Target, a NUDIX domain-containing protein from a candidate division NC10 bacterium: MPATAAIVVGARGVLLCRRAAAPHRGSWDLPGGFLEAGERPERGLRREVREELGARVRRARFVGFEIDRYGAGGAPVLVLVFAVRLSGRIRAGSDVSEVRWFPRDAIPWRRIGFAAIRRALRAYVSAR

Starting binder, a 118-residue nanobody: QVKLEESGGGLVQAGGSLRLSCAASGRTSSLILMGWFRQTPGKERELVAAIFLGNGDTHYADSVKGRFTISRDNAKSTVYLQMNSLKPEDTAVYYCAAVDLSLLSDYWGPGTQVTVSS

Predicted structure:
């Protein structure tokens, strides 16, 4: 199943979302989610950002992909990774209990629940 | 189960062109995505271009848009990267990658060096 993940960067670092649901409830994640049937990646990314953050995507750039399972014993997921700039006010919605900016030197690597998300964010931050 | 082999790298002057090829062999029928990454010493690899093998959609890093083109030949399970207007900052080892989502597998070639002299 294809999914999107948004690396949202701002002056305060990168934006992470705290998961409100399984798998990995309470862990940190990137904004994003599964594509709907026939949905193109950038459209799905914009929809998920609206649902989870209440914000709009101002700019999105495809930067890579990762493969993971959605929880233990879960289906394989192709994660399409985008670098994203937002507009509008940010607030937690949908399956997100909290949103928080992390400085690049304070990213909670051990508390990111999905390995693919950890790898994607690490690769992006290391290249900058 | 899938083997990738890059070719077409080399030394070229700034402003020149190269065409990279990536031949996929083995169990290639379930691949859903192929692409090119590049890496310079001391840095993480970065995406250059990708193509979805089902619908043909392409994606590019901003640094290469308008200069590089990814394409494919499905009859041979081969993807190409046409690199035009090369700059010294394009100097890197270029890796082909492929994804088989049904096997939770990605595959990588050994890499091919591209060196762009000023």

The site is a largely hydrophobic stretch of the target's β-strands, including Phe62, Phe65, Ile67, Leu78 and Leu80, with Arg40, Arg59 and Arg61 supplying positive charge. The nanobody meets it with all three CDR loops and part of its framework. Numbering runs sequentially along each chain and follows no antibody scheme.

Nothing here is measured: every structure and outcome is a computed prediction. Each mutant is built on the best design so far, which we'll call the parent sequence.

Next to the starting nanobody, the Ile32Tyr/Ala50Leu mutant is predicted to bind much better. In CDR1, Ile32 rests on the target's Leu78, while the longer tyrosine keeps that contact and also reaches Pro2. In CDR2, leucine sits against the target's Phe62, which alanine only grazes. Both add hydrophobic contact, so this mutant alone can't assign the credit. It becomes the parent sequence.

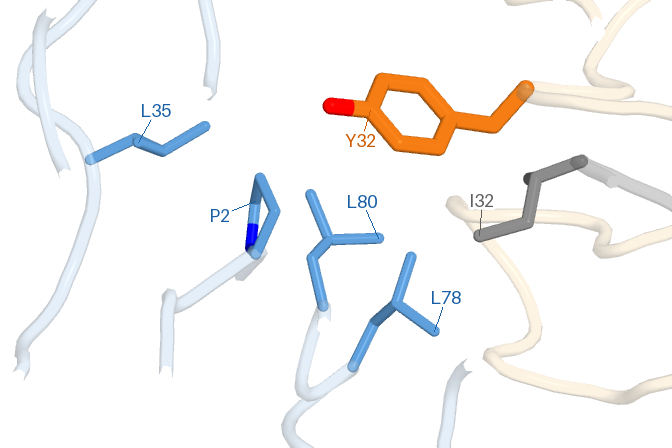
Ile32Tyr near the target's Pro2, Leu78 and Leu80, with the old side chain in gray, the new one in orange and target residues in blue. Throughout, dashed lines are the polar contacts of just the one model drawn; a bond that most other predictions lack is treated as absent in the text.

Leu33Arg/Asn55Arg brings a large predicted loss of affinity. The binder's Leu33 lies against the target's Phe65, and its Asn55 against Arg40. The mutant has no reliable docked structure, but one new charge in a greasy patch and another beside a like charge are both plausible causes.

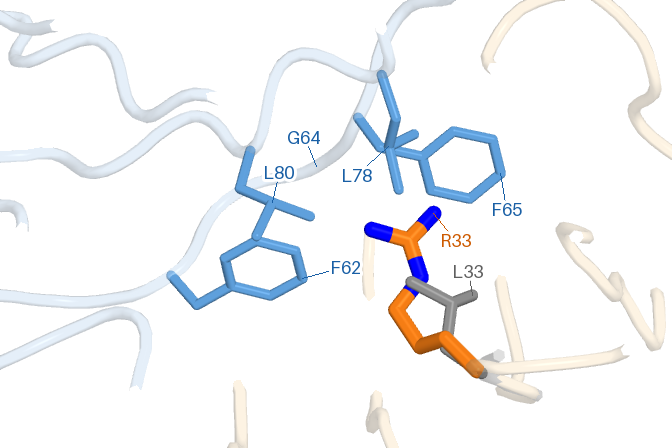
Leu33Arg laid onto the earlier pose, near the target's Phe62, Phe65, Leu78 and Leu80.

For Tyr32Asp, modelled binding deteriorates sharply. Aspartate holds no stable contact where tyrosine touches the target's Pro2 and Leu78. Other contacts shift too, and the salt bridge from the binder's Asp62 to the target's Arg61 disappears. A short, charged side chain seems a poor replacement for a ring on this nonpolar surface.

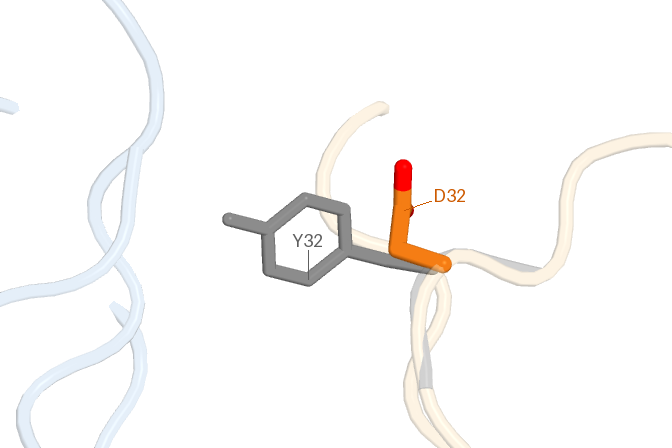
Tyr32Asp with the old binder laid onto the new pose, and no target residue close enough to draw.

Compared with the parent sequence, Leu104Ile is expected to bind far more tightly. This CDR3 leucine touches the target's Ile67, Pro76, Val77 and Leu78, and isoleucine keeps all but Ile67. The contacts don't explain the gain, though branching closer to the backbone may fit the strand better or steady the loop. The substitution is carried forward.

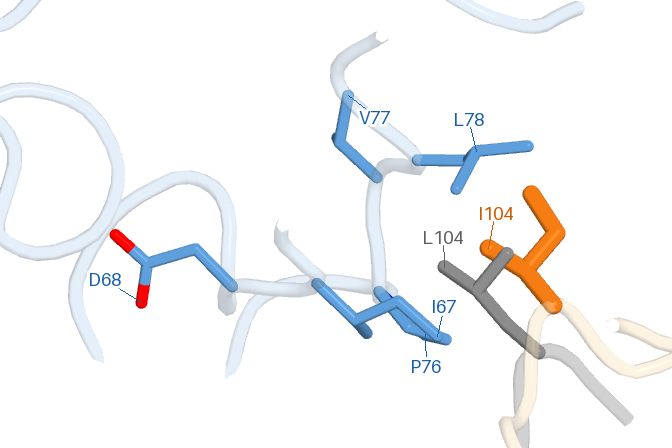
Leu104Ile beside the target's Ile67, Pro76, Val77 and Leu78.

Asp57Thr gives a predicted drop in affinity. In CDR2, Asp57 forms a salt bridge with the target's Arg40, while neutral threonine finds no lasting partner. The binder's Tyr32 also slips off the target's Pro2. Losing the charge pair is the likeliest explanation.

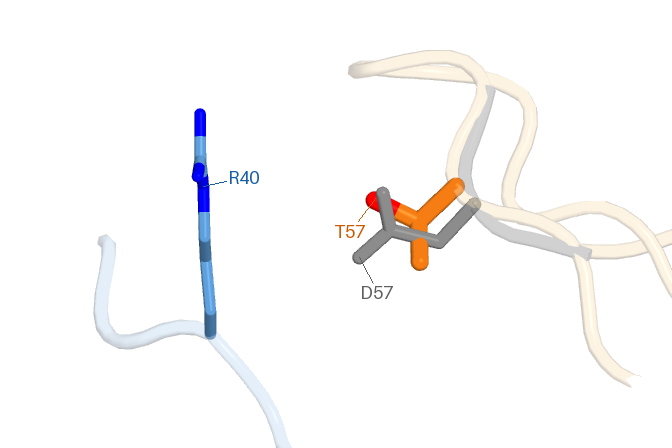
Asp57Thr beside the target's Arg40.

With Asp106Val, computed binding weakens greatly. This CDR3 aspartate lies against the target's Phe65 and Ile67, so valine might look like a natural match, yet the mutant can't be placed on the target with confidence. The old contacts offer no explanation. Perhaps aspartate helps shape the loop.

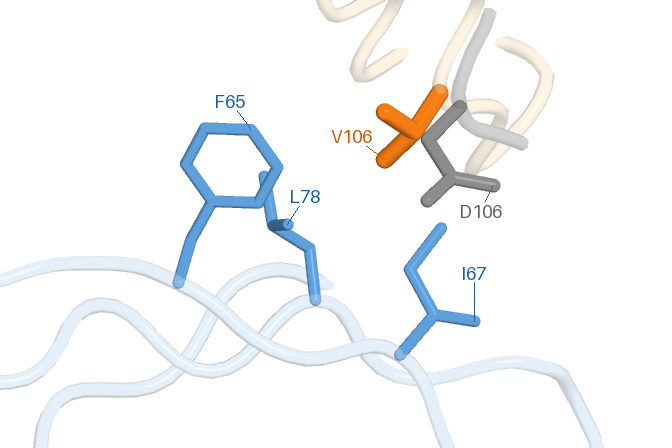
Asp106Val near the target's Phe65, Ile67 and Leu78.

Against the parent sequence, Asp57Tyr is predicted to bind much worse. It removes the charge that pairs with the target's Arg40, and no dependable pose emerges. Threonine and tyrosine both lack that charge, and tyrosine's bulk may explain why it costs more.

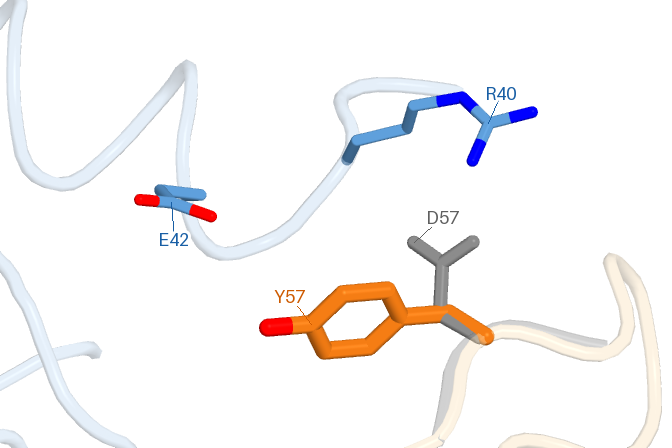
Asp57Tyr laid onto the earlier pose, near the target's Arg40 and Glu42.

Phe52Tyr/His59Pro produces a steep fall in predicted affinity, leaving the binding geometry uncertain. In CDR2, Phe52 nestles among the target's Pro41, Phe62 and Leu80, and His59 also touches Phe62. Tyrosine could push a hydroxyl into a nonpolar spot, and proline could distort the backbone. Either might be responsible.

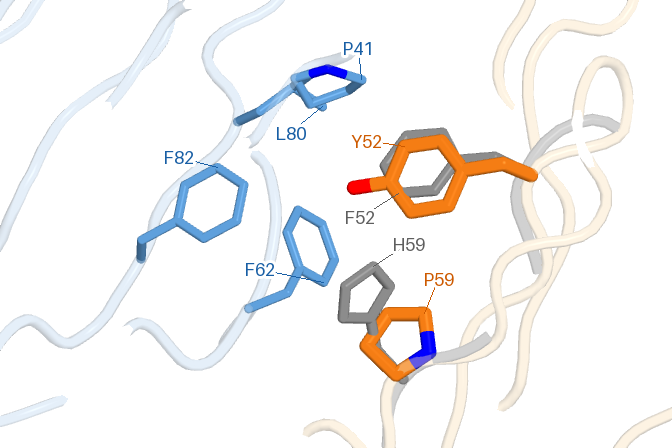
Phe52Tyr/His59Pro laid onto the earlier pose, with the target's Pro41, Phe62, Leu80 and Phe82.

For Asn55Glu/Ile104Thr, binding is expected to decline markedly. Glutamate turns a simple contact with the target's Arg40 into a salt bridge, but threonine keeps only Pro76, giving up the target's Val77 and Leu78. The binder's Asp106 and Trp108 also leave the target's Phe65, though Val99 and Leu103 gain contacts. Lost hydrophobic packing may outweigh the new charge pair, but neither substitution is tested alone.

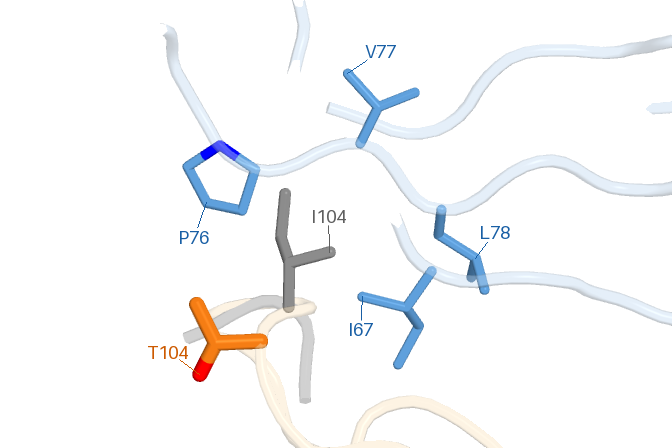
Ile104Thr beside the target's Ile67, Pro76, Val77 and Leu78.

Relative to the parent sequence, Leu50Ala is predicted to bind better. The restored alanine still touches the target's Phe62, and the binder's framework Phe37 gains a contact with the target's Gly64, so a smaller side chain may let the surfaces settle closer. This also suggests that Tyr32 drove the first mutant's gain. Ala50 is carried forward.

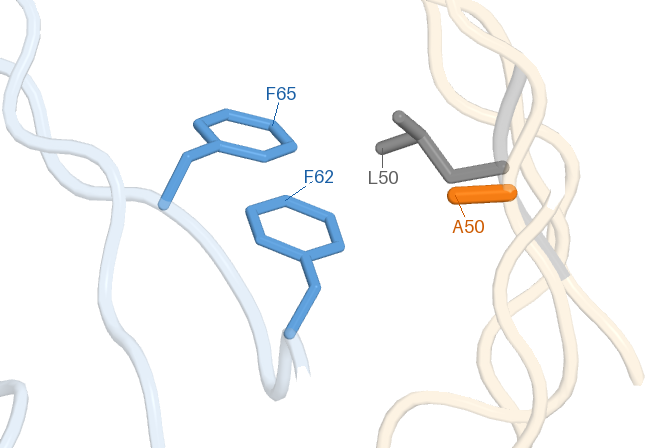
Leu50Ala beside the target's Phe62 and Phe65.

Phe52Ser/Ser105Asn carries a heavy predicted cost in affinity, and no convincing complex forms. Serine is too small to replace a ring spanning the target's Pro41, Phe62 and Leu80, whereas the binder's Ser105 only brushes the target's Ile67. That makes the missing ring the stronger suspect, without clearing the asparagine.

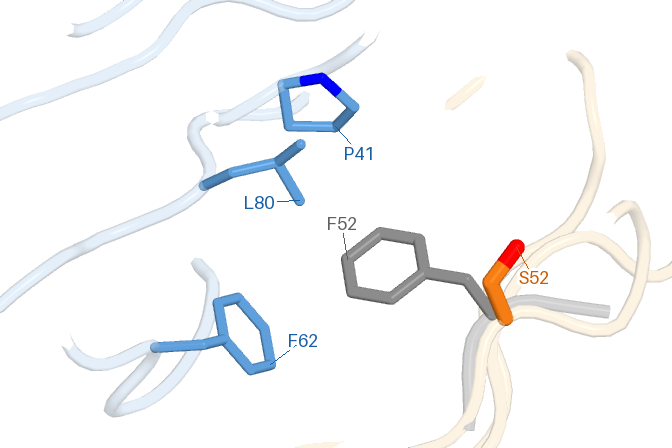
Phe52Ser laid onto the earlier pose, among the target's Pro41, Phe62 and Leu80.

For Val99Leu/Ile104Val, modelled binding worsens substantially. Both CDR3 positions keep their target partners: Phe65 and Leu78 for position 99, and Pro76, Val77 and Leu78 for position 104. The binder's Tyr32, however, trades the target's Pro2, Leu78 and Leu80 for Pro41. Resizing the two side chains may shift the whole fit, at a cost that a new hydrogen bond from the binder's His59 to the backbone of the target's Phe62 doesn't repay.

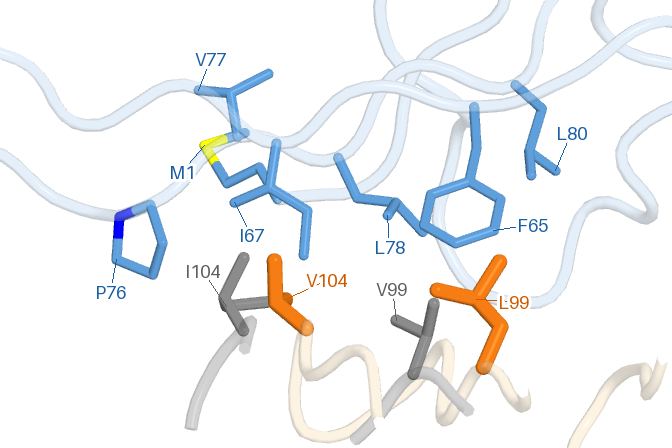
Val99Leu/Ile104Val near the target's Phe65, Pro76, Val77 and Leu78.

Next to the parent sequence, Leu33Val/Phe52Tyr is expected to bind far more weakly, and its placement is unresolved. In the parent sequence, both positions touch the target's Phe62. Valine shortens one side chain, and tyrosine adds a hydroxyl to the other. Tyr52 has now appeared in two poor mutants, which casts suspicion on it, though always alongside another substitution.

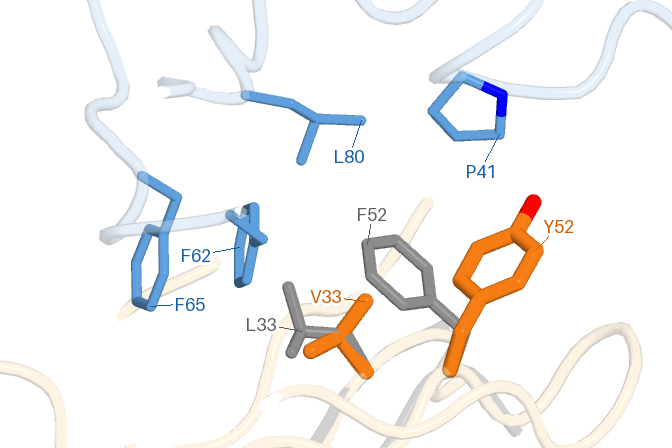
Leu33Val/Phe52Tyr laid onto the earlier pose, with the target's Pro41, Phe62, Phe65 and Leu80.

Leu33Tyr/Ser105Met leads to a major predicted loss of affinity, with no trustworthy pose. A rigid ring may crowd the space where leucine meets the target's Phe62. Methionine also adds bulk where serine skims the target's Ile67, so the cause stays open.

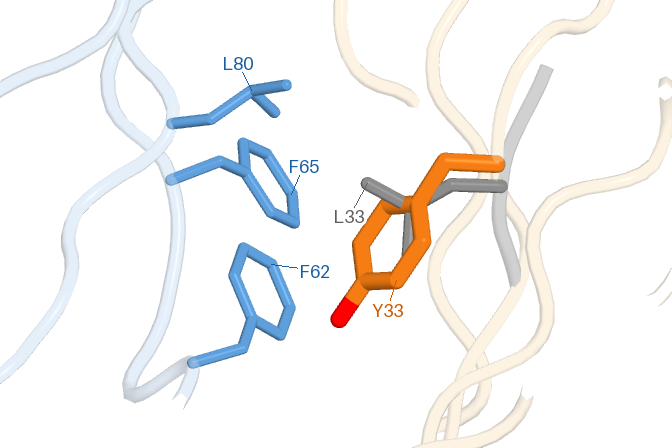
Leu33Tyr near the target's Phe62, Phe65 and Leu80.

For Leu33Met/Leu101Ile, predicted binding stays about the same. Methionine keeps the target's Phe62 and adds Phe65, while isoleucine in CDR3 touches the target's Pro2 just as leucine does. Similar size and hydrophobicity probably preserve the fit. The parent sequence is retained.

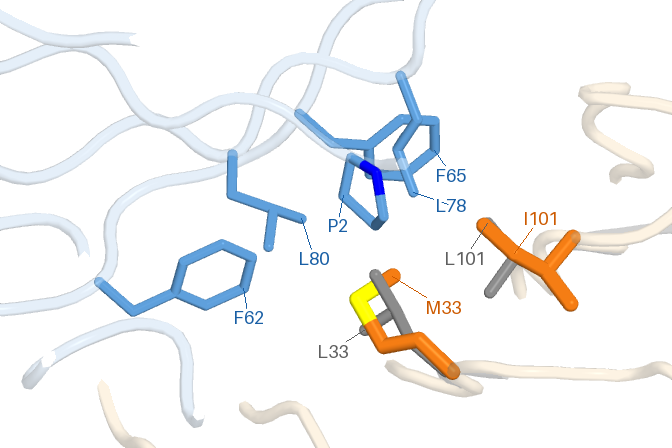
Leu33Met/Leu101Ile near the target's Pro2, Phe62, Phe65 and Leu78.

The best design overall is the starting nanobody with Ile32Tyr/Leu104Ile. It has a confidently modelled interface and is predicted to bind far better than the original.

Final sequence: QVKLEESGGGLVQAGGSLRLSCAASGRTSSLYLMGWFRQTPGKERELVAAIFLGNGDTHYADSVKGRFTISRDNAKSTVYLQMNSLKPEDTAVYYCAAVDLSLISDYWGPGTQVTVSS

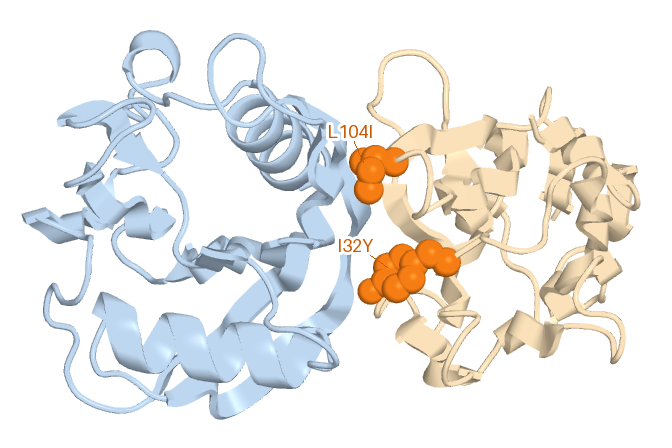
The final complex, with the target in pale blue, the binder in pale orange and the Ile32Tyr/Leu104Ile side chains as orange spheres.

For this target, the predictions favor closely fitted hydrophobic side chains. They prefer tyrosine at binder position 32, across the target's Pro2, Leu78 and Leu80, and isoleucine at 104, against Pro76, Val77 and Leu78. Around the target's Phe62, they favor a small alanine at binder position 50, phenylalanine at 52, and leucine or possibly methionine at 33. The target's Phe65 is covered by the binder's Phe37, Val99, Asp106 and Trp108, among others.

They also favor keeping aspartate at binder position 57, paired with the target's Arg40. The binder's Asp62 makes similar bridges to the target's Arg59 and Arg61, though it is never substituted.

The clearest things to avoid are aspartate at binder position 32, loss of the charge at 57, and valine at 106. Changing Phe52, shrinking Ile104, or putting arginine, valine or tyrosine at 33 also looks risky, although that evidence comes only from paired substitutions. Extra hydrophobic bulk is no sure route to better predicted binding here, as alanine outperforms leucine at position 50.